The target was a barstar family protein from Quatrionicoccus australiensis, or possibly one domain of it. The family is named for barstar, the small inhibitor of the ribonuclease barnase.

Target sequence: MPQHAPKKSLASGLFHFLPVDRPGIEKIARQHGSRLLAVDLGHAGSRELVLHTLGQALAFPDWYGANFDALHDCLADEEWRGKCGSIVLISGLTTLRKTDPDAYTTLLEVLSSAAHIADAKHPLWLLLDAPAPGASPLPVA

Starting design, a 66-residue minibinder: SYEEKKEFFEKLKDASGKDYYKYKKEAQKIARSLKSKEERKEFMNKVRAILDELNKKNPKYARPWR

Computed backbone of the complex, before any changes:
């Protein structure tokens, strides 16, 4: 189950991962020099709490206004993604899906859009700990 | 600096909504050069207000998320 070092670059995207993938994700982050961030949203049952938690956990700039447009702006910012890109592990979205499904849908659209527009020099990998609309299974080599 | 902000706001007056993300990216770069938290927040709030007005005048450039 450990992933081989990829011979081809992993394209930016929104994916879901399994618990067995975690050690391989951490290894890939170190090998590529990518920033690895993790956020647990299991306590967050509202759009406000999700947006606040993301801003804190991902260390968004102090002008981040904690709305979906601001979330998209910060993820789309190559300065935030860093020189070798960023890998973000997101867990616990079941809570939001159950308690605020419209916000859950919007969040997935924002995440997918931000990952899609990320340039190859500053890639963005958004990894969900469960299947979700728009999140492909994490490719394994 | 005051001059960087002034020049940016003058460009923004002539902006079309199709460059919406370009201007947001440029504004964030300027904000990173400002020294105080209060200055950064005030600048970005003003930028957002101007971009919101431009979107109202040109609905085809509407932001998809709130």
């Amino acid at each position: 189950m450990p992933q081989h070092a990829p011979k081809k670059s992993l394209a930016s995207g929104l994916f879901h991962f399994l618990p067995v993938d975690r050690p391989g994700i951490e290894k890939i982050a170190r090998q590529h020099g990518s920033r690895l961030l993790a956020v647990d949203l299991g306590h967050a049952g509202s759009r406000e709490l999700v947006l606040h938690t993301l801003g804190q956990a991902l260390a968004f700039p102090d002008w981040y206004g904690a709305n979906f447009d601001a979330l998209h702006d910060c993820l789309a910012d190559e300065e935030w993604r860093g020189k070798c890109g960023s890998i973000v592990l997101i867990s616990g979205l079941t809570t939001l899906r159950k308690t605020d499904p419209d916000a859950y849908t919007t969040l997935l659209e924002v995440l997918s859009s931000a990952a899609h527009i990320a340039d190859a020099k500053h890639p963005l990998w958004l990894l969900l700990d469960a299947p979700a609309p728009g999140a492909s299974p994490l490719p394994v080599a | 600096s005051y001059e960087e902000k002034k020049e940016f706001f003058e460009k923004l007056k002539d902006a079309s909504g199709k460059d919406y993300y370009k201007y947001k990216k440029e504004a964030q770069k300027i904000a990173r050069s400002l020294k105080s938290k209060e200055e950064r927040k005030e600048f970005m709030n003003k930028v957002r207000a101007i971009l919101d007005e431009l979107n109202k005048k040109n609905p085809k450039y509407a932001r998809p998320w709130r």

The site on the target was strongly acidic. Its helices carried D69, D73, E78 and E79, alongside F68, H72, T106, V110 and S113, while loops supplied D62, W63 and D77. All structures here were predicted, and every verdict on binding was computed from them rather than measured.

Each mutant was made from the best design so far, called the template, and compared with it.

## W65F/R66N

Both mutations fell in the binder's C-terminal loop. W65 lay against the target's F68, H72, T106, V110 and S113, while R66 only grazed F68. In the predictions, W65F/R66N seemed to diminish affinity. The mutant had no reliable placement on the target. Phenylalanine may have been too small to replace tryptophan, but the loss of the arginine could also have mattered.

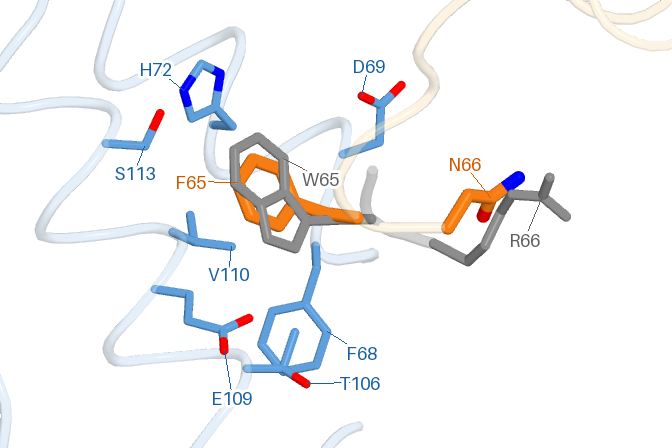
W65F/R66N near the target's F68, H72 and V110, with old side chains in gray, new ones in orange and target residues in blue. These views use one predicted model apiece and draw its polar contacts as dashes; the discussion ignores those that don't recur across predictions.

## W65A

This mutant cut the same tryptophan back to a methyl group and left R66 alone. Predicted binding strength seemed lower than for the template, and again no dependable complex emerged. With only one change, the result pointed to W65, whose broad ring probably anchored the tail on the target's helices.

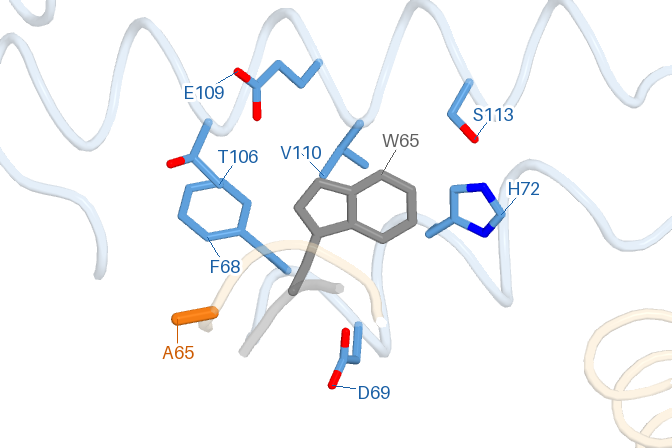
W65A beside the target's F68, H72, T106, V110 and S113.

## Q28F

Q28, on the binder's second helix, rested on the target's W63 and hydrogen-bonded to it. Under Q28F, modelled binding to the target was improved. The phenylalanine gave up the hydrogen bond but kept the packing on W63, and also reached the target's D73, C74 and D77. A larger, flat side chain likely filled this space well enough to repay the lost polar contact. Q28F joined the template.

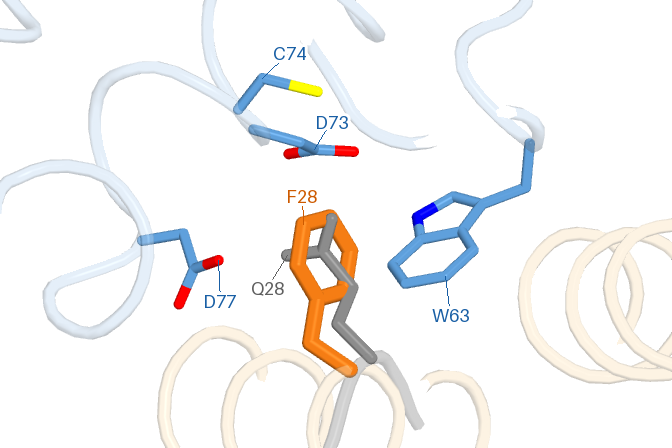
Q28F with the target's W63, D73, C74 and D77.

## Y21E/K24I

Earlier on that helix, the binder's Y21 touched the target's H72 and I117, and K24 packed on the target's D73 and formed a salt bridge with it. Given Y21E/K24I, the mutant was expected to surpass the template in binding.

The local contacts did not explain this: I24 kept only the packing on D73, and E21 put a negative charge near that aspartate. Elsewhere, though, the binder's R48 traded a hydrogen bond to the backbone of target W63 for a salt bridge with D73, and the binder's W65 gained a hydrogen bond to target D69. That rearrangement may have been the benefit, though neither mutation could be credited alone. Both were carried forward.

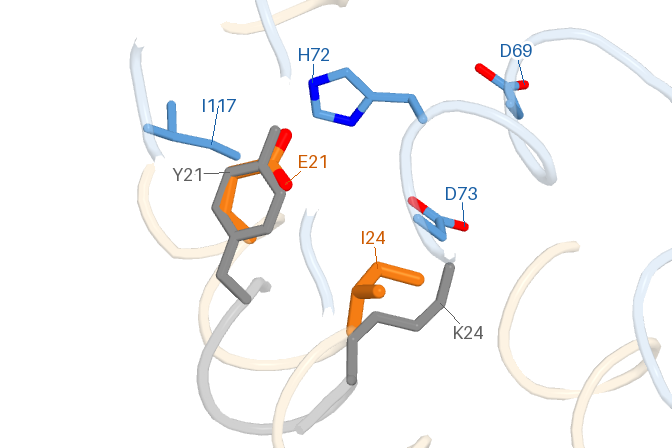
Y21E/K24I near the target's D69, H72, D73 and I117.

## K25L/R66K

The binder's K25, on the second helix, formed a salt bridge with the target's E78, and R66 in the tail by now formed one with D69. Introducing K25L/R66K brought a steep decline in predicted binding, with no trustworthy pose. Leucine could not pair with a glutamate, whereas lysine at least kept the tail's charge. That made K25L the likelier cause, but the two were not tested apart.

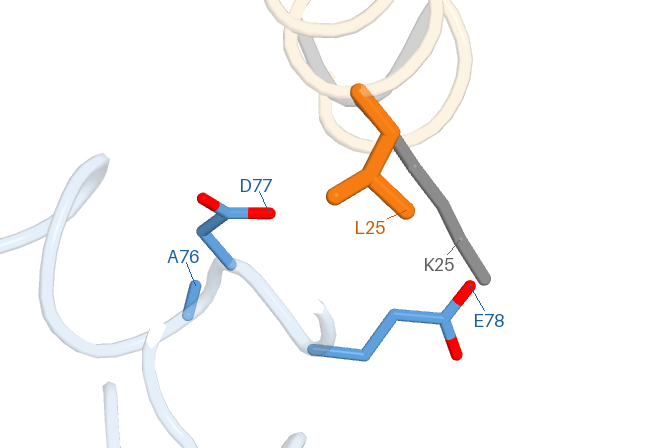
K25L, with the mutant overlaid on the template's pose, near the target's A76, D77 and E78.

## R32M

R32, further along the binder's second helix, lay against the target's W63 and E79 and made a salt bridge with D77. Compared with the template, R32M produced far looser binding in the model, and the binder could not be placed with confidence. Methionine offered a long, flexible chain but no charge, suggesting that packing alone was not enough in this acidic corner.

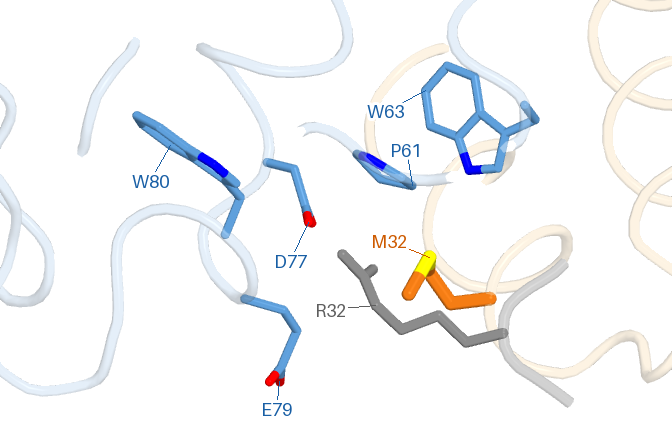
R32M among the target's P61, W63, D77, E79 and W80.

## K41I

On the binder's third helix, K41 leaned on the target's W63. K41I seemed to enhance predicted affinity. The isoleucine touched the same tryptophan and found no new partner, so the gain probably came from a better match: the lysine had no salt bridge to the target to lose, and a compact hydrophobic group suited the aromatic ring. K41I was added to the template.

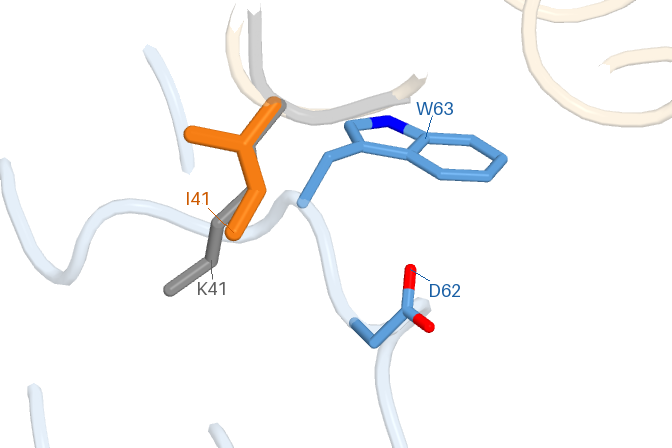
K41I next to the target's D62 and W63.

## N55M

N55, late in the binder's third helix, had no lasting contact with the target. Computed binding strength for N55M seemed about level with the template. The methionine stayed clear of the target too. The binder's R63 lost a hydrogen bond to the backbone of target D69, apparently at little cost. The mutation was not kept.

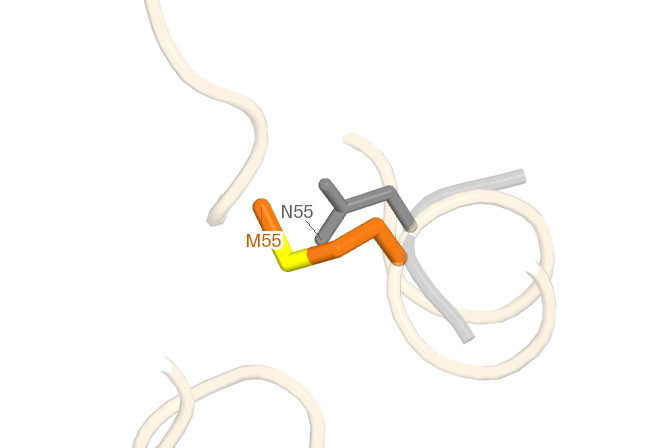
N55M, with no target residue close enough to draw.

## S16N

S16 sat in the loop before the binder's second helix and made no steady contact with the target. Under S16N, predicted binding was essentially preserved. The asparagine found no partner either, although the binder's R66 stopped packing on target D69. One small polar residue probably served as well as another here, and the template stayed as it was.

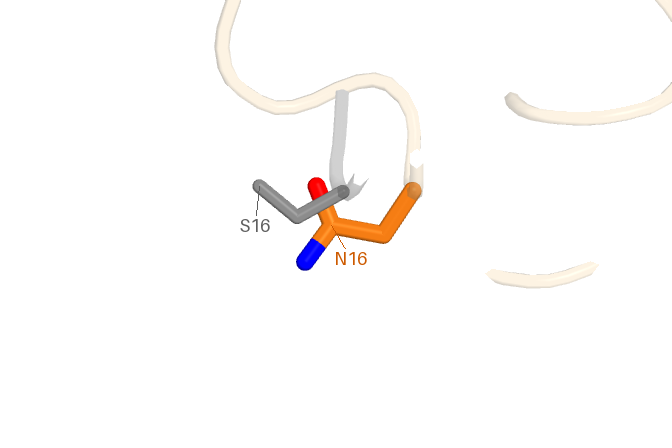
S16N, with no target residue in drawing range.

## R48K

R48, on the binder's third helix, held a salt bridge with the target's D73. With R48K, the mutant was expected to fall short of the template.

The lysine actually bridged to both D69 and D73, and the binder's Y20 gained a hydrogen bond to D69. But the tail's contacts shifted. The binder's W65 lost its hydrogen bond to D69 and its contact with target T106, packing on F68 and D69 instead, and R63 lost its bond to the D69 backbone. Keeping the charge was evidently not sufficient, perhaps because the shorter side chain unsettled the neighboring tryptophan.

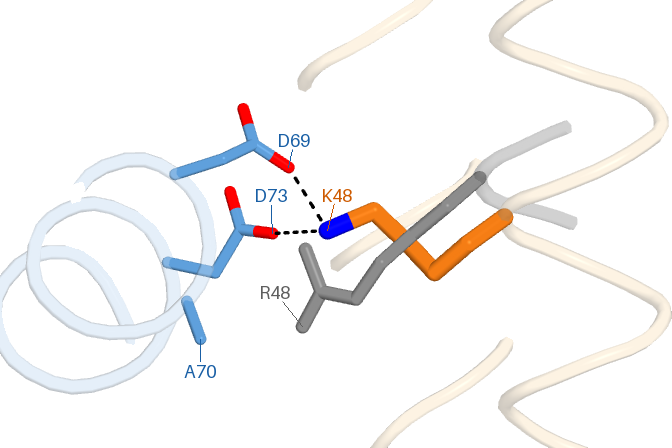
R48K facing the target's D69, A70 and D73.

## N45K/R48Y

This mutant replaced the same D73-bound arginine with tyrosine and also changed N45, a third-helix residue with no regular target contact. Together they brought no real shift in predicted binding. K45 stayed out of contact, while Y48 packed on the target's D73 and hydrogen-bonded to it. The binder's R63 again lost its backbone bond to D69. A long hydrogen-bond donor could apparently stand in for the salt bridge, at least alongside K45. Neither mutation was kept.

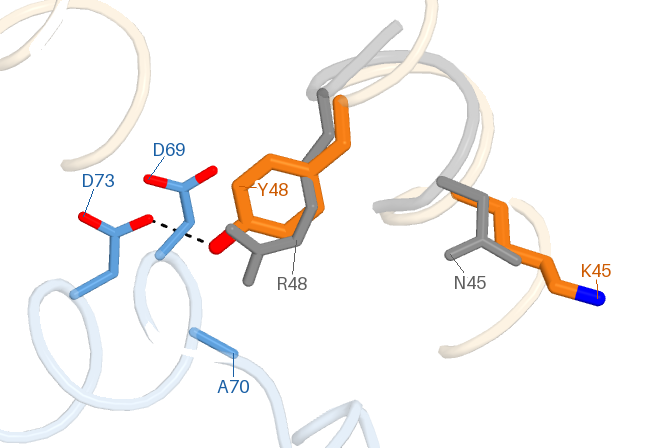
N45K/R48Y near the target's D69, A70 and D73.

## R48E

Here the binder's R48, partner to the target's D73, had its charge reversed. Relative to the template, R48E produced much looser modelled binding, and no credible pose remained. Glutamate could not donate a hydrogen bond to D73 as arginine and tyrosine had, and it was likely repelled by both D73 and nearby D69.

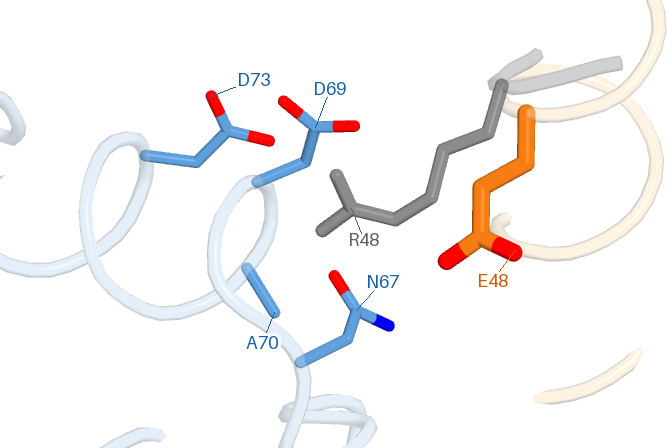
R48E, with the mutant overlaid on the template's pose, near the target's N67, D69, A70 and D73.

## N45K/N55M

Two earlier third-helix mutations were combined, both at positions where the binder's asparagines made no steady target contact. N45K/N55M seemed to leave predicted affinity intact. Neither new side chain engaged the target, and the binder's R63 once more lost its bond to the D69 backbone. The result suggested that K45 had done little in the tyrosine mutant either. The template was unchanged.

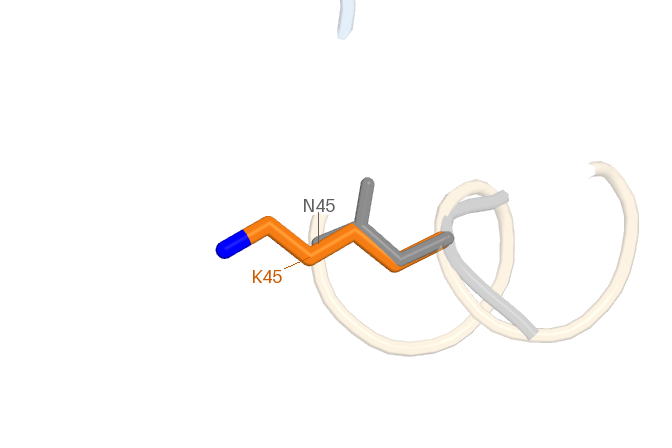
N45K, with no target residue near enough to show.

## L34I/N58Y

The binder's L34 lay in the loop between the second and third helices, and N58 in the loop after the third. Neither consistently touched the target. Predicted binding strength for L34I/N58Y seemed lower than for the template. The new residues made no steady contact either, but the binder's I41 lost its packing on target W63. One of them may have altered how the helices sat, though the contacts did not show which or how.

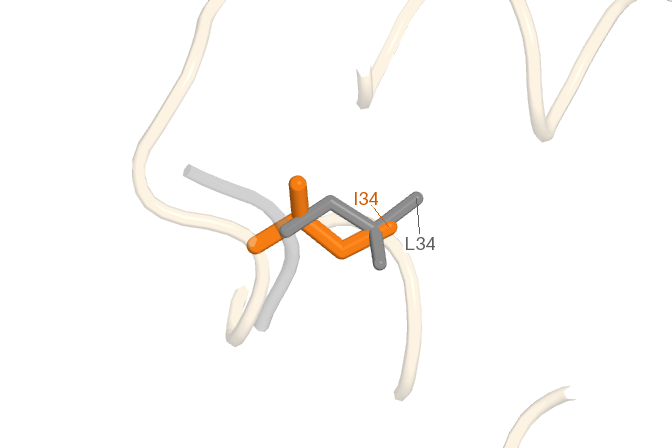
L34I, with no target residue within drawing distance.

## W65I

In the current template, the binder's W65 hydrogen-bonded to the target's D69 and lay across H72, T106, E109, V110 and S113. Under W65I, computed binding was impaired. The isoleucine merely brushed D69, and the binder's R63 and R66 each lost a contact with that aspartate, although Y20 gained a hydrogen bond to target D73. In line with the phenylalanine and alanine mutants, this implied that the position needed tryptophan's breadth, and perhaps its ring NH, beyond simple hydrophobicity.

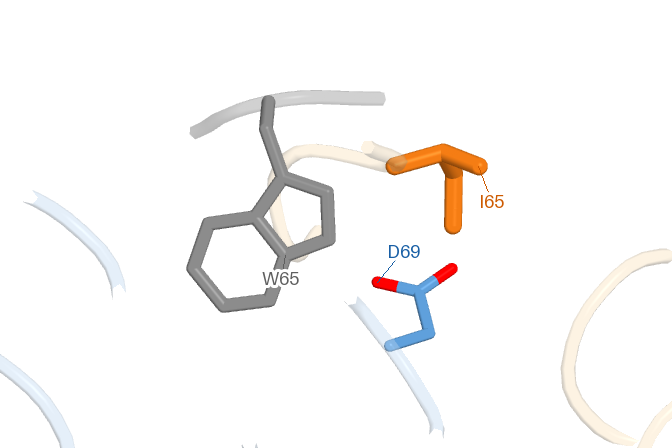
W65I near the target's D69, with the template overlaid on the mutant's pose.

## R32N/R48H

Two binder arginines changed together: R32, which packed on the target's W63 and E79 and paired with D77, and R48, which paired with D73. Given R32N/R48H, the mutant was expected to fall far short of the template, and it had no convincing pose. Both replacements were shorter and largely uncharged, so both salt bridges were probably lost. R32M had been very costly alone, so the histidine's share could not be judged.

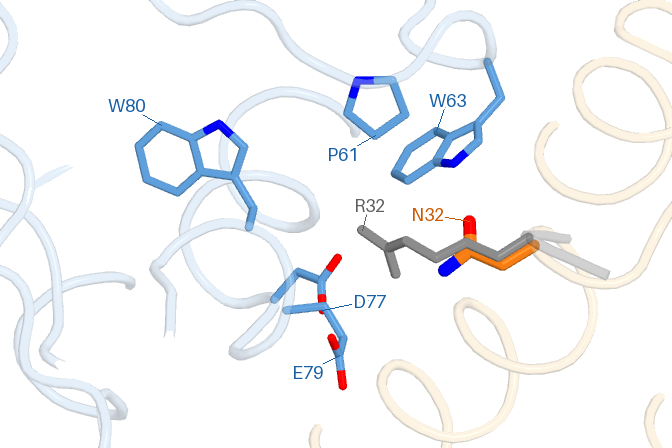
R32N among the target's P61, W63, D77, E79 and W80.

## The overall best

The best design carried Y21E/K24I/Q28F/K41I. It was predicted to bind far better than the starting design, with a confidently modelled interface.

Final sequence: SYEEKKEFFEKLKDASGKDYEKYIKEAFKIARSLKSKEERIEFMNKVRAILDELNKKNPKYARPWR

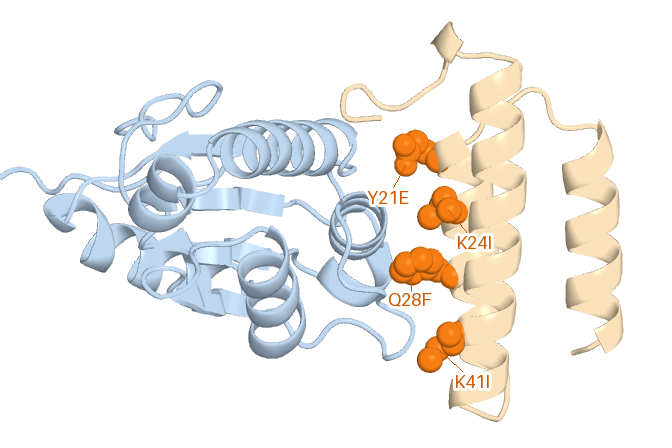
The final complex, with the target in pale blue, the binder in pale orange and the side chains that differ from the start as orange spheres.

## What this target wanted

The predictions favored hydrophobic packing around the target's W63. Binder F28 and I41 each improved on a polar residue there, joining A31 and M44. At the other end of the site, they favored tryptophan at binder position 65, spread over the target's H72, T106 and V110.

Around those patches, they favored long, positive side chains facing the target's acids. The clearest cases were binder R32 with D77 and R48 with D73, where a packing, hydrogen-bonding tyrosine also seemed acceptable. K25 with E78 probably belonged with them, while R40 with D62 and R63 with D69 and D73 went untested. Not every salt bridge was needed, since the one from K24 disappeared in a favorable pair of mutations.

The predictions argued against shrinking binder W65, removing the charge at 32, or putting lysine or especially glutamate at 48. Changes away from the interface, at 16, 45 and 55, offered no computed gain, and the loop pair at 34 and 58 showed that such changes could still carry a cost.